A nanobody against a CARD domain-containing protein

The starting design was a 114-residue nanobody set against helices and loops of a CARD domain-containing protein. All structures and binding outcomes here are in silico predictions, not measurements.

Target sequence: MDQRARSYLLQNRQALESDIKTSYIMDHMIADDTLTVMEEEKVKAQTTQKERAAMLLKLIIAKDNYAYISFYNALQQEGYKDLAALLQDGLPIISPSNKNNSEDGITSYG

Starting nanobody: QVQLQESGGGLVQAGGSLRLSCAASGSSISGKVVGWYRQAPGKQREFVAISFKVVIFYAGSVKGRFTISRDNAKNTVYLQMNSLEPEDTAVYYCNVADRYNEYWGQGTQVTVSA

The two are predicted to dock like this:
Amino acid sequence: MDQRARSYLLQNRQALESDIKTSYIMDHMIADDTLTVMEEEKVKAQTTQKERAAMLLKLIIAKDNYAYISFYNALQQEGYKDLAALLQDGLPIISPSNKNNSEDGITSYG
Amino acid sequence: QVQLQESGGGLVQAGGSLRLSCAASGSSISGKVVGWYRQAPGKQREFVAISFKVVIFYAGSVKGRFTISRDNAKNTVYLQMNSLEPEDTAVYYCNVADRYNEYWGQGTQVTVSA
Repeated sequence: MDQRARSYLLQNRQALESDIKTSYIMDHMIADDTLTVMEEEKVKAQTTQKERAAMLLKLIIAKDNYAYISFYNALQQEGYKDLAALLQDGLPIISPSNKNNSEDGITSYG
Repeated sequence: QVQLQESGGGLVQAGGSLRLSCAASGSSISGKVVGWYRQAPGKQREFVAISFKVVIFYAGSVKGRFTISRDNAKNTVYLQMNSLEPEDTAVYYCNVADRYNEYWGQGTQVTVSA
């Protein structure tokens, strides 16, 4: 995950952990292959809602730029508009900032 | 495997409008991240817009003037560009990505004259 994207998740960790109910958020992230069923079970194994949110964030922070976007989408779909707004400016640039520039722009690998 | 073909570029006067299209084939764009990027002569490729499910996000320089949309049934991504300015002159690239793969179009030239 890009340094900027990670910083937005960490800087807003308290608000995210306090307010999120994880079950529907995880359903969105499983549907796009960002979260596995095994990871969902790790989250569900936590005792309190705050601990479940903290485990989910720990898993997301360890992932890639697509996980940030997937999580942002899930927040918006579940009506967490204030939390999504805190993360909006941390949305990662998919191509030019990810590892290497895709300067050739050729997509003939089929 | 996804193949992308861009169209709709060209020469336009400042203040004008263009609509770029990006037709995808080989696989559905439904559920994938789609976006537009641009590269001006002598500059690095820069982000323009992305769409992923309900997420829509724009570069600050184009917000309010450009609109990304998609038609999953037609497997096509669009960029509506209004109030064009000379600094919008660039090659515009369509991008589609999922967890495993990233695909790029060949680019379409947009030239905005004063």

Numbering runs sequentially along each chain, not by an antibody scheme. In the binder's CDR2, F52 lay against target D32, I69, S70 and N73, residues 53 to 55 gathered around target N73, and F57 reached target Q88 and L91. CDR1's V33 met target Y66 and I94, while CDR3's R99 formed a salt bridge with target D64. Binder Y37, E102 and W104 lined the target loop at I94 and S95. Every substitution below was made in the binder.

Round 1 combined F52A in CDR2 with Y100W in CDR3, and predicted affinity was severely compromised. F52 had rested on the target's I69 patch, whereas Y100 only grazed target D33. The variant could not be placed reliably. Losing the F52 ring seemed the likelier cause, but the substitutions were not separated.

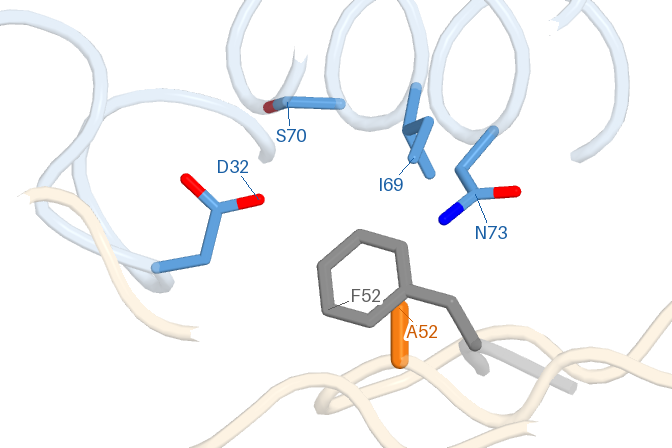
F52A beside target D32, I69, S70 and N73, with the old side chain gray, the new one orange and target residues blue. These views use one predicted model apiece and draw its polar contacts as dashes; the discussion ignores those that don't recur across predictions.

In round 2, binding was evaluated for D98Q in CDR3, which was predicted to hurt it. The aspartate had only brushed target Y66, and the glutamine variant had no dependable pose, so the contacts did not explain the loss.

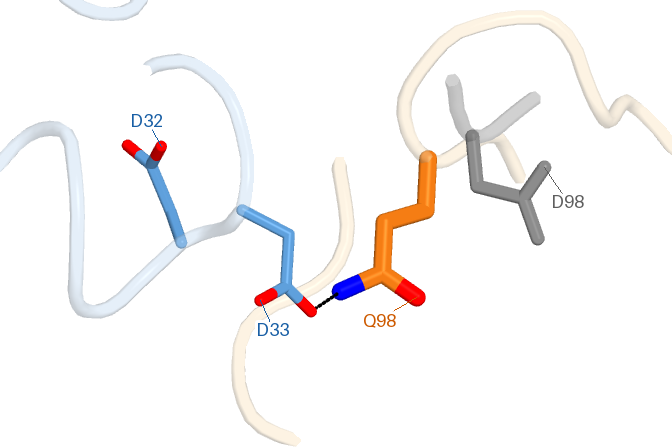
D98Q near target D32 and D33.

Following R99G and Y100F in round 3, the modelled complex showed greatly impaired binding. R99 had lain against target D33, T34 and Y66 while pairing with D64. No trustworthy pose emerged. Glycine removes both reach and charge and may have loosened CDR3, although Y100F could have contributed.

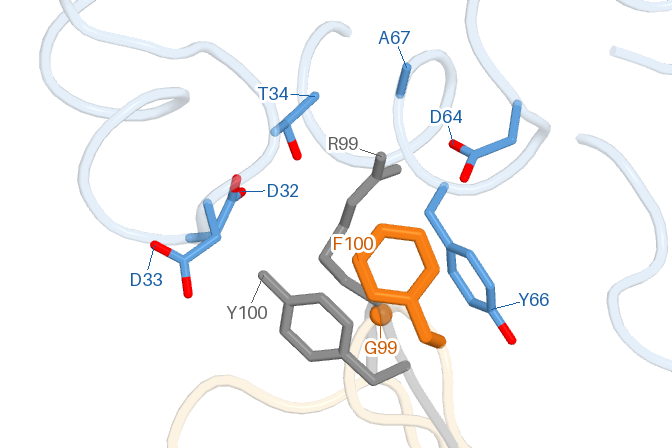
R99G and Y100F, overlaid on the earlier pose, near target D33, T34, D64 and Y66.

For F57A in round 4, predicted affinity was essentially unaltered. The ring had touched target Q88 and L91; alanine scarcely reached L91, while binder W104 gained contact with target I106. The ring therefore appeared dispensable, but the starting design was retained.

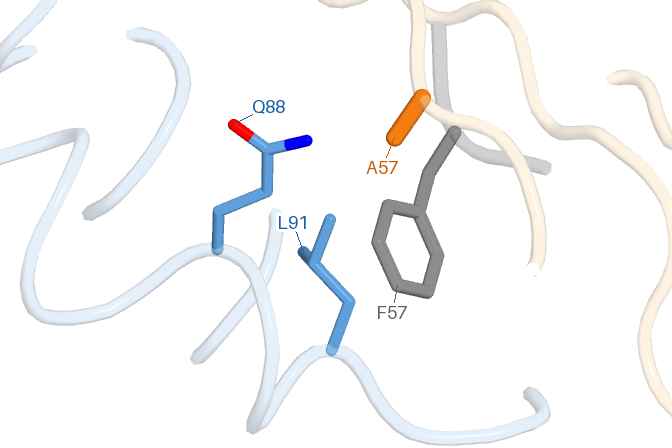
F57A beside target Q88 and L91.

Round 5 evaluated K53H and V55T in CDR2, which together helped predicted binding. Histidine rested against target N73 as lysine had. Threonine kept valine's contacts with target Y72 and N73 and, in a shifted pose, added hydrogen bonds to N73 and Q76. A hydroxyl on a valine-sized side chain plausibly suited these amides, though neither substitution was tested alone. Both were carried forward in the best design so far.

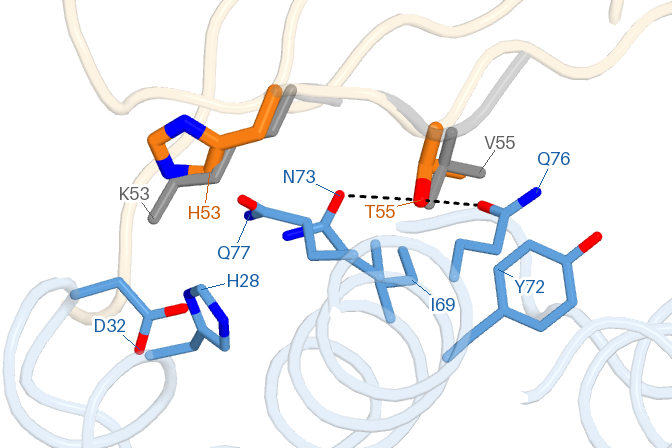
V55T and K53H with target residues including Y72, N73 and Q76.

Following Y100R in round 6, the complex showed impaired predicted binding. Tyrosine had skimmed target D33, but arginine found no lasting partner. Placing a positive charge near an acidic residue did not by itself produce a salt bridge.

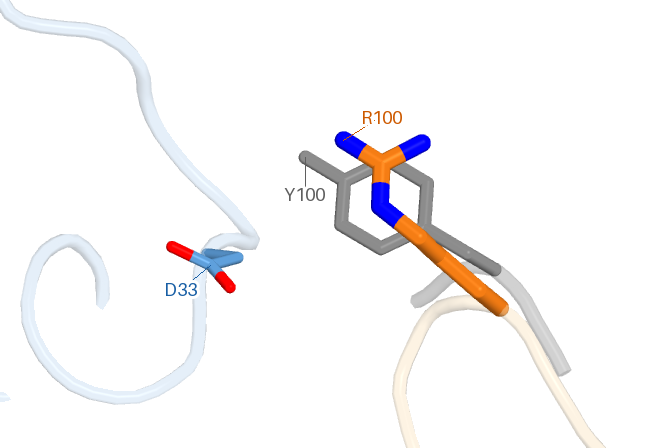
Y100R near target D33.

Round 7 paired F57R with N101G in CDR3, and expected affinity was compromised. Arginine preserved the contacts with target Q88 and L91, and binder position 101 had no steady contact before or after. However, the pose moved and binder T55 lost its packing against target N73. Added loop flexibility from glycine was one possible cause, and the pair was dropped.

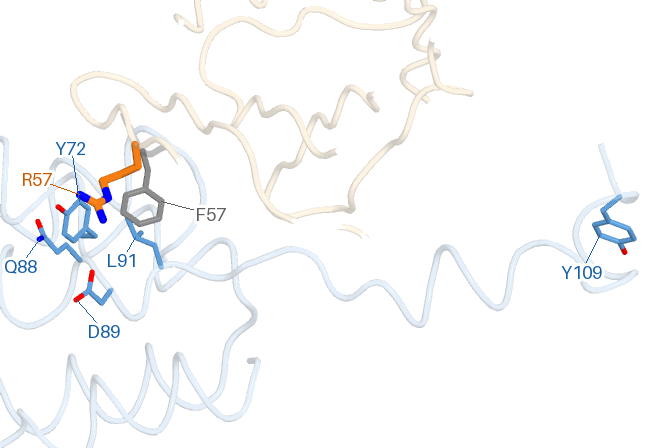
F57R among target Y72, Q88, D89 and L91.

In round 8, binding was evaluated for T55Q, which was predicted to hurt it badly. Threonine had fitted against target Y72 and hydrogen-bonded to N73 and Q76; the glutamine variant could not be positioned with confidence. Since valine had also been accommodated, the site seemed to need a short, branched shape more than polarity alone.

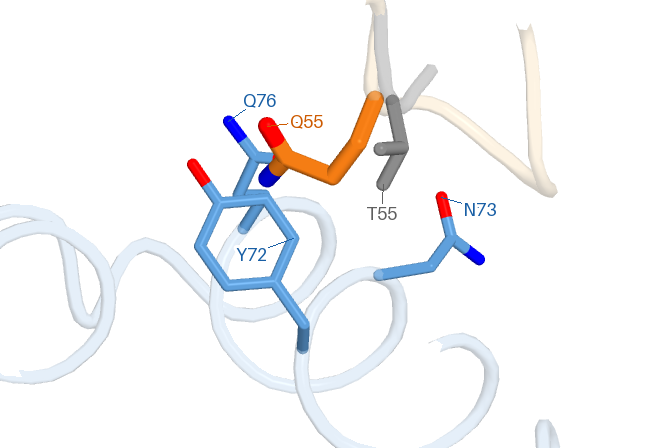
T55Q, overlaid on the earlier pose, beside target Y72, N73 and Q76.

Following I50F in CDR2 in round 9, the modelled complex showed greatly improved binding. Isoleucine had hardly reached target I69, whereas phenylalanine settled against it. The pose adjusted, taking binder F57 off target Q88 and easing binder R99 away from the like charge of target K63. The larger ring probably filled a hydrophobic gap, and this became the best design so far.

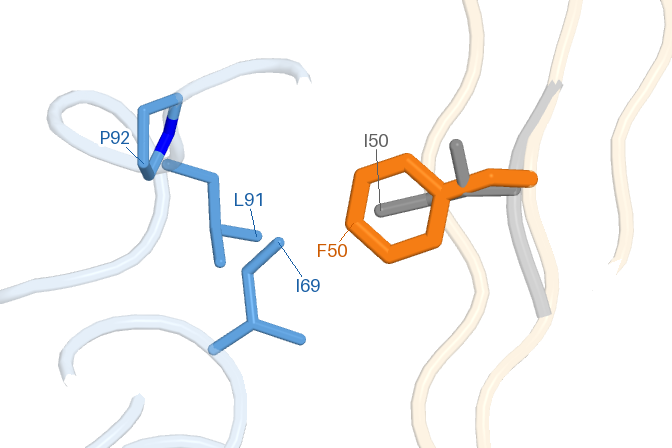
I50F beside target I69, L91 and P92.

With F52N and F57W in round 10, predicted affinity fell sharply. F52 had covered target D32, Y66, I69 and N73, and F57 had touched target L91; the variant gave no reliable pose. A small polar amide was probably a poor replacement for the ring at 52, although tryptophan's bulk may also have interfered.

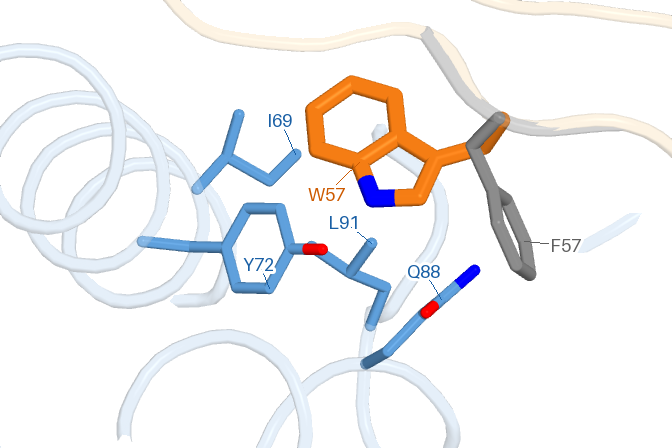
F57W, overlaid on the earlier pose, near target I69, Y72, Q88 and L91.

Round 11 evaluated F50I with D98E, which greatly hurt computed binding. Glutamate grazed target Y66 just as aspartate had. Isoleucine largely gave up target I69, and as the pose shifted, binder F52 left target Y66 and binder R99 again approached target K63. Undoing the gain of round 9 could account for much of the loss.

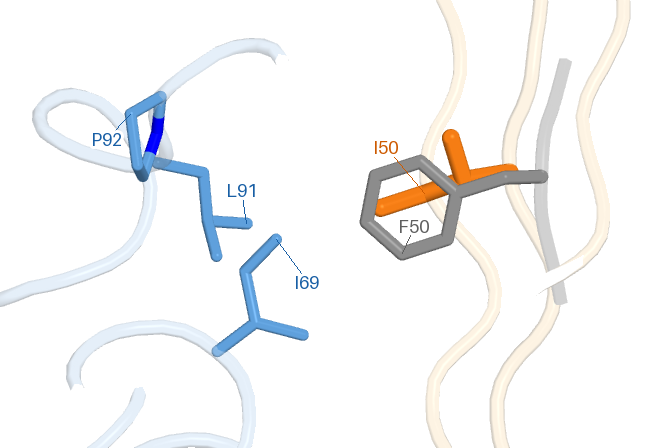
F50I beside target I69, L91 and P92.

Following F52M in round 12, the complex showed severely impaired predicted binding. Methionine touched all the ring's former partners and target S70 too. Yet the pose moved, and binder V54 and T55 lost their respective packing and hydrogen bond with target Q76. The rigid ring may have positioned CDR2 in a way a flexible chain could not.

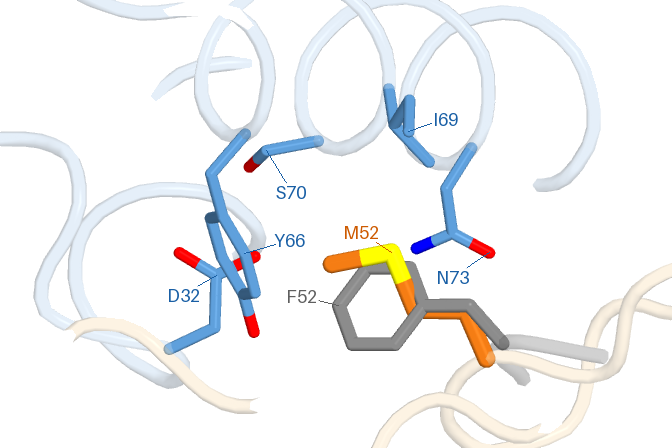
F52M among target D32, Y66, I69, S70 and N73.

For F50I with E102H in round 13, predicted affinity was compromised. In CDR3, glutamate had rested on target P96; histidine kept that contact and added hydrogen bonds to target S95 and the I94 backbone. Isoleucine again withdrew from target I69, and binder R99 neared target K63. The new bonds apparently could not make up for the missing ring.

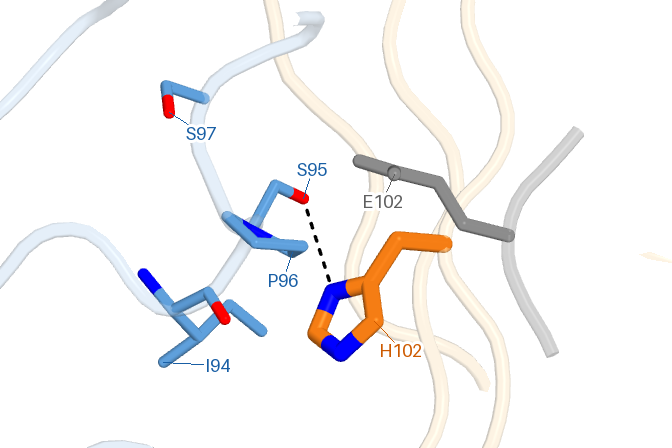
E102H along target I94, S95, P96 and S97.

In round 14, binding was evaluated for V54I in CDR2, which was predicted neither to help nor to hurt appreciably. Isoleucine kept valine's contacts with target Q76 and Q77, although the backbone hydrogen bond to target N73 disappeared. The extra carbon offered no evident benefit, and valine stayed.

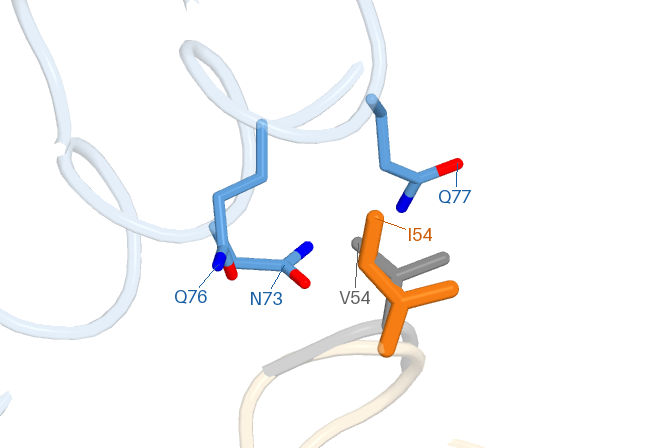
V54I beside target N73, Q76 and Q77.

Following G31D in CDR1 and F50G in round 15, the modelled complex showed much weaker binding. Binder position 31 went from brushing target Y66 to forming a backbone hydrogen bond with it. Glycine at 50, however, lost target I69, and in the altered pose binder R99 left target D33. The result was again consistent with a need for bulk at 50.

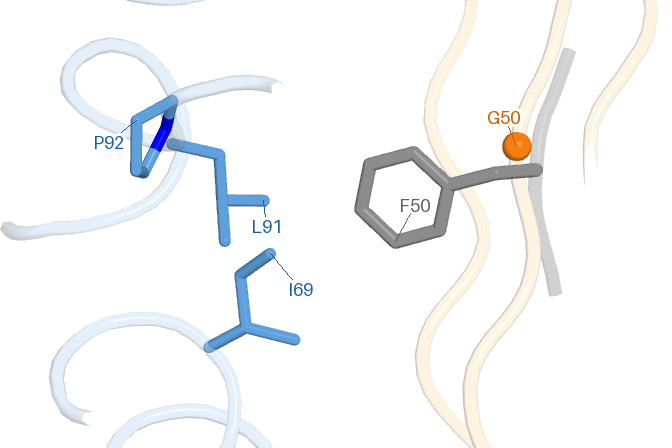
F50G near target I69, L91 and P92.

Round 16 combined F57E with A97D in CDR3, and expected affinity was heavily compromised. Glutamate kept contact with target L91 and added hydrogen bonds to Y72 and Q88, while aspartate grazed target Y66 where alanine had had no steady partner. The pose shifted: binder R99 traded its salt bridge from target D64 to D32, and binder V33 and Y37 lost target I94 and I93, respectively. These disruptions, perhaps with the cost of burying charge, seemed to outweigh the new bonds.

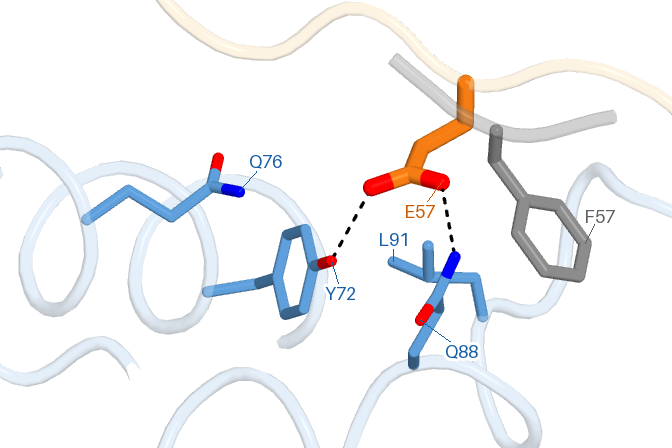
F57E among target Y72, Q76, Q88 and L91.

Round 17 evaluated F57R with D98T, which helped predicted binding. Arginine lay against target L91 as the ring had and also hydrogen-bonded to its backbone; threonine, like aspartate, only skimmed target Y66. Binder T55 gained target L91, while binder Y37 and F52 lost target I93 and Y66, respectively. F57R had fared differently in round 7, with another partner and without F50, so neither substitution could take sole credit. Both entered the best design so far.

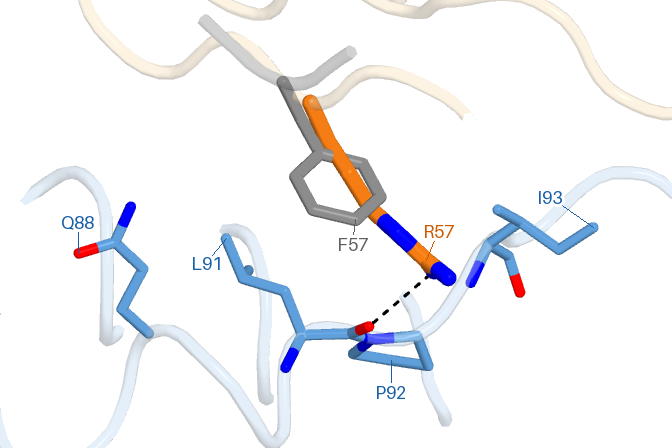
F57R beside target Q88, L91, P92 and I93.

Following F52H and E102Y in round 18, the complex showed greatly impaired predicted binding. F52 had covered target D32, I69 and N73, and E102 had engaged target S95 and P96. No credible pose remained. Histidine's smaller, more polar ring may have suited the patch poorly, but tyrosine's share of the loss was unknown.

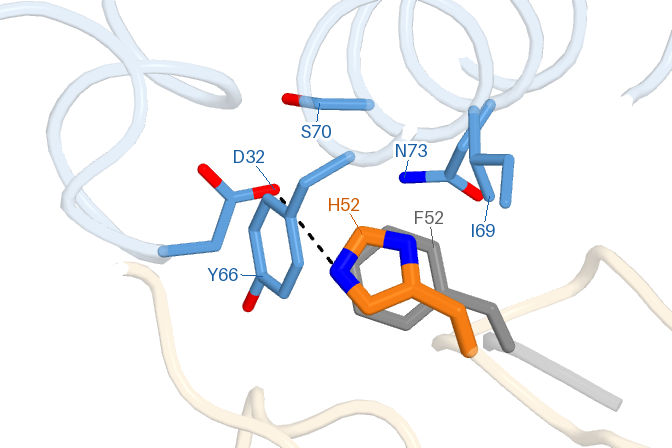
F52H among target D32, Y66, I69, S70 and N73.

The best design overall came from round 17 and carried I50F, K53H, V55T, F57R and D98T. Its interface was modelled with confidence, and its predicted binding was far better than at the start.

Final nanobody: QVQLQESGGGLVQAGGSLRLSCAASGSSISGKVVGWYRQAPGKQREFVAFSFHVTIRYAGSVKGRFTISRDNAKNTVYLQMNSLEPEDTAVYYCNVATRYNEYWGQGTQVTVSA

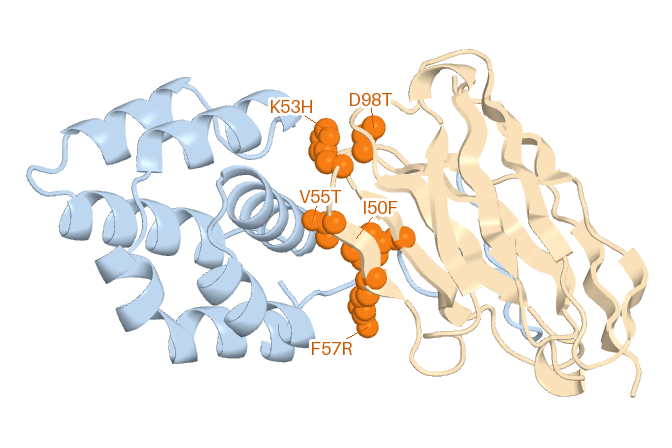
The whole final complex, with the target pale blue, the binder pale orange and side chains that differ from the start as orange spheres.

For this target, the predictions favored an interface carried by CDR2, with phenylalanines at binder positions 50 and 52 against target I69. Beside them they favored a short, branched residue at 55, with threonine bonding to target N73 and Q76, accompanied by histidine at 53 and either valine or isoleucine at 54. Binder position 57 needed no ring, and arginine reaching the target L91 backbone did well together with threonine at 98. Keeping binder R99 paired with target D64 also appeared useful, though this was never tested in isolation.

The predictions disfavored shrinking binder position 50, replacing F52 even with methionine, and placing glutamine at 55 or 98, arginine at 100, or acids at 57 and 97 together. Extra hydrogen bonds elsewhere did not rescue predicted binding once the hydrophobic packing against target I69 was lost.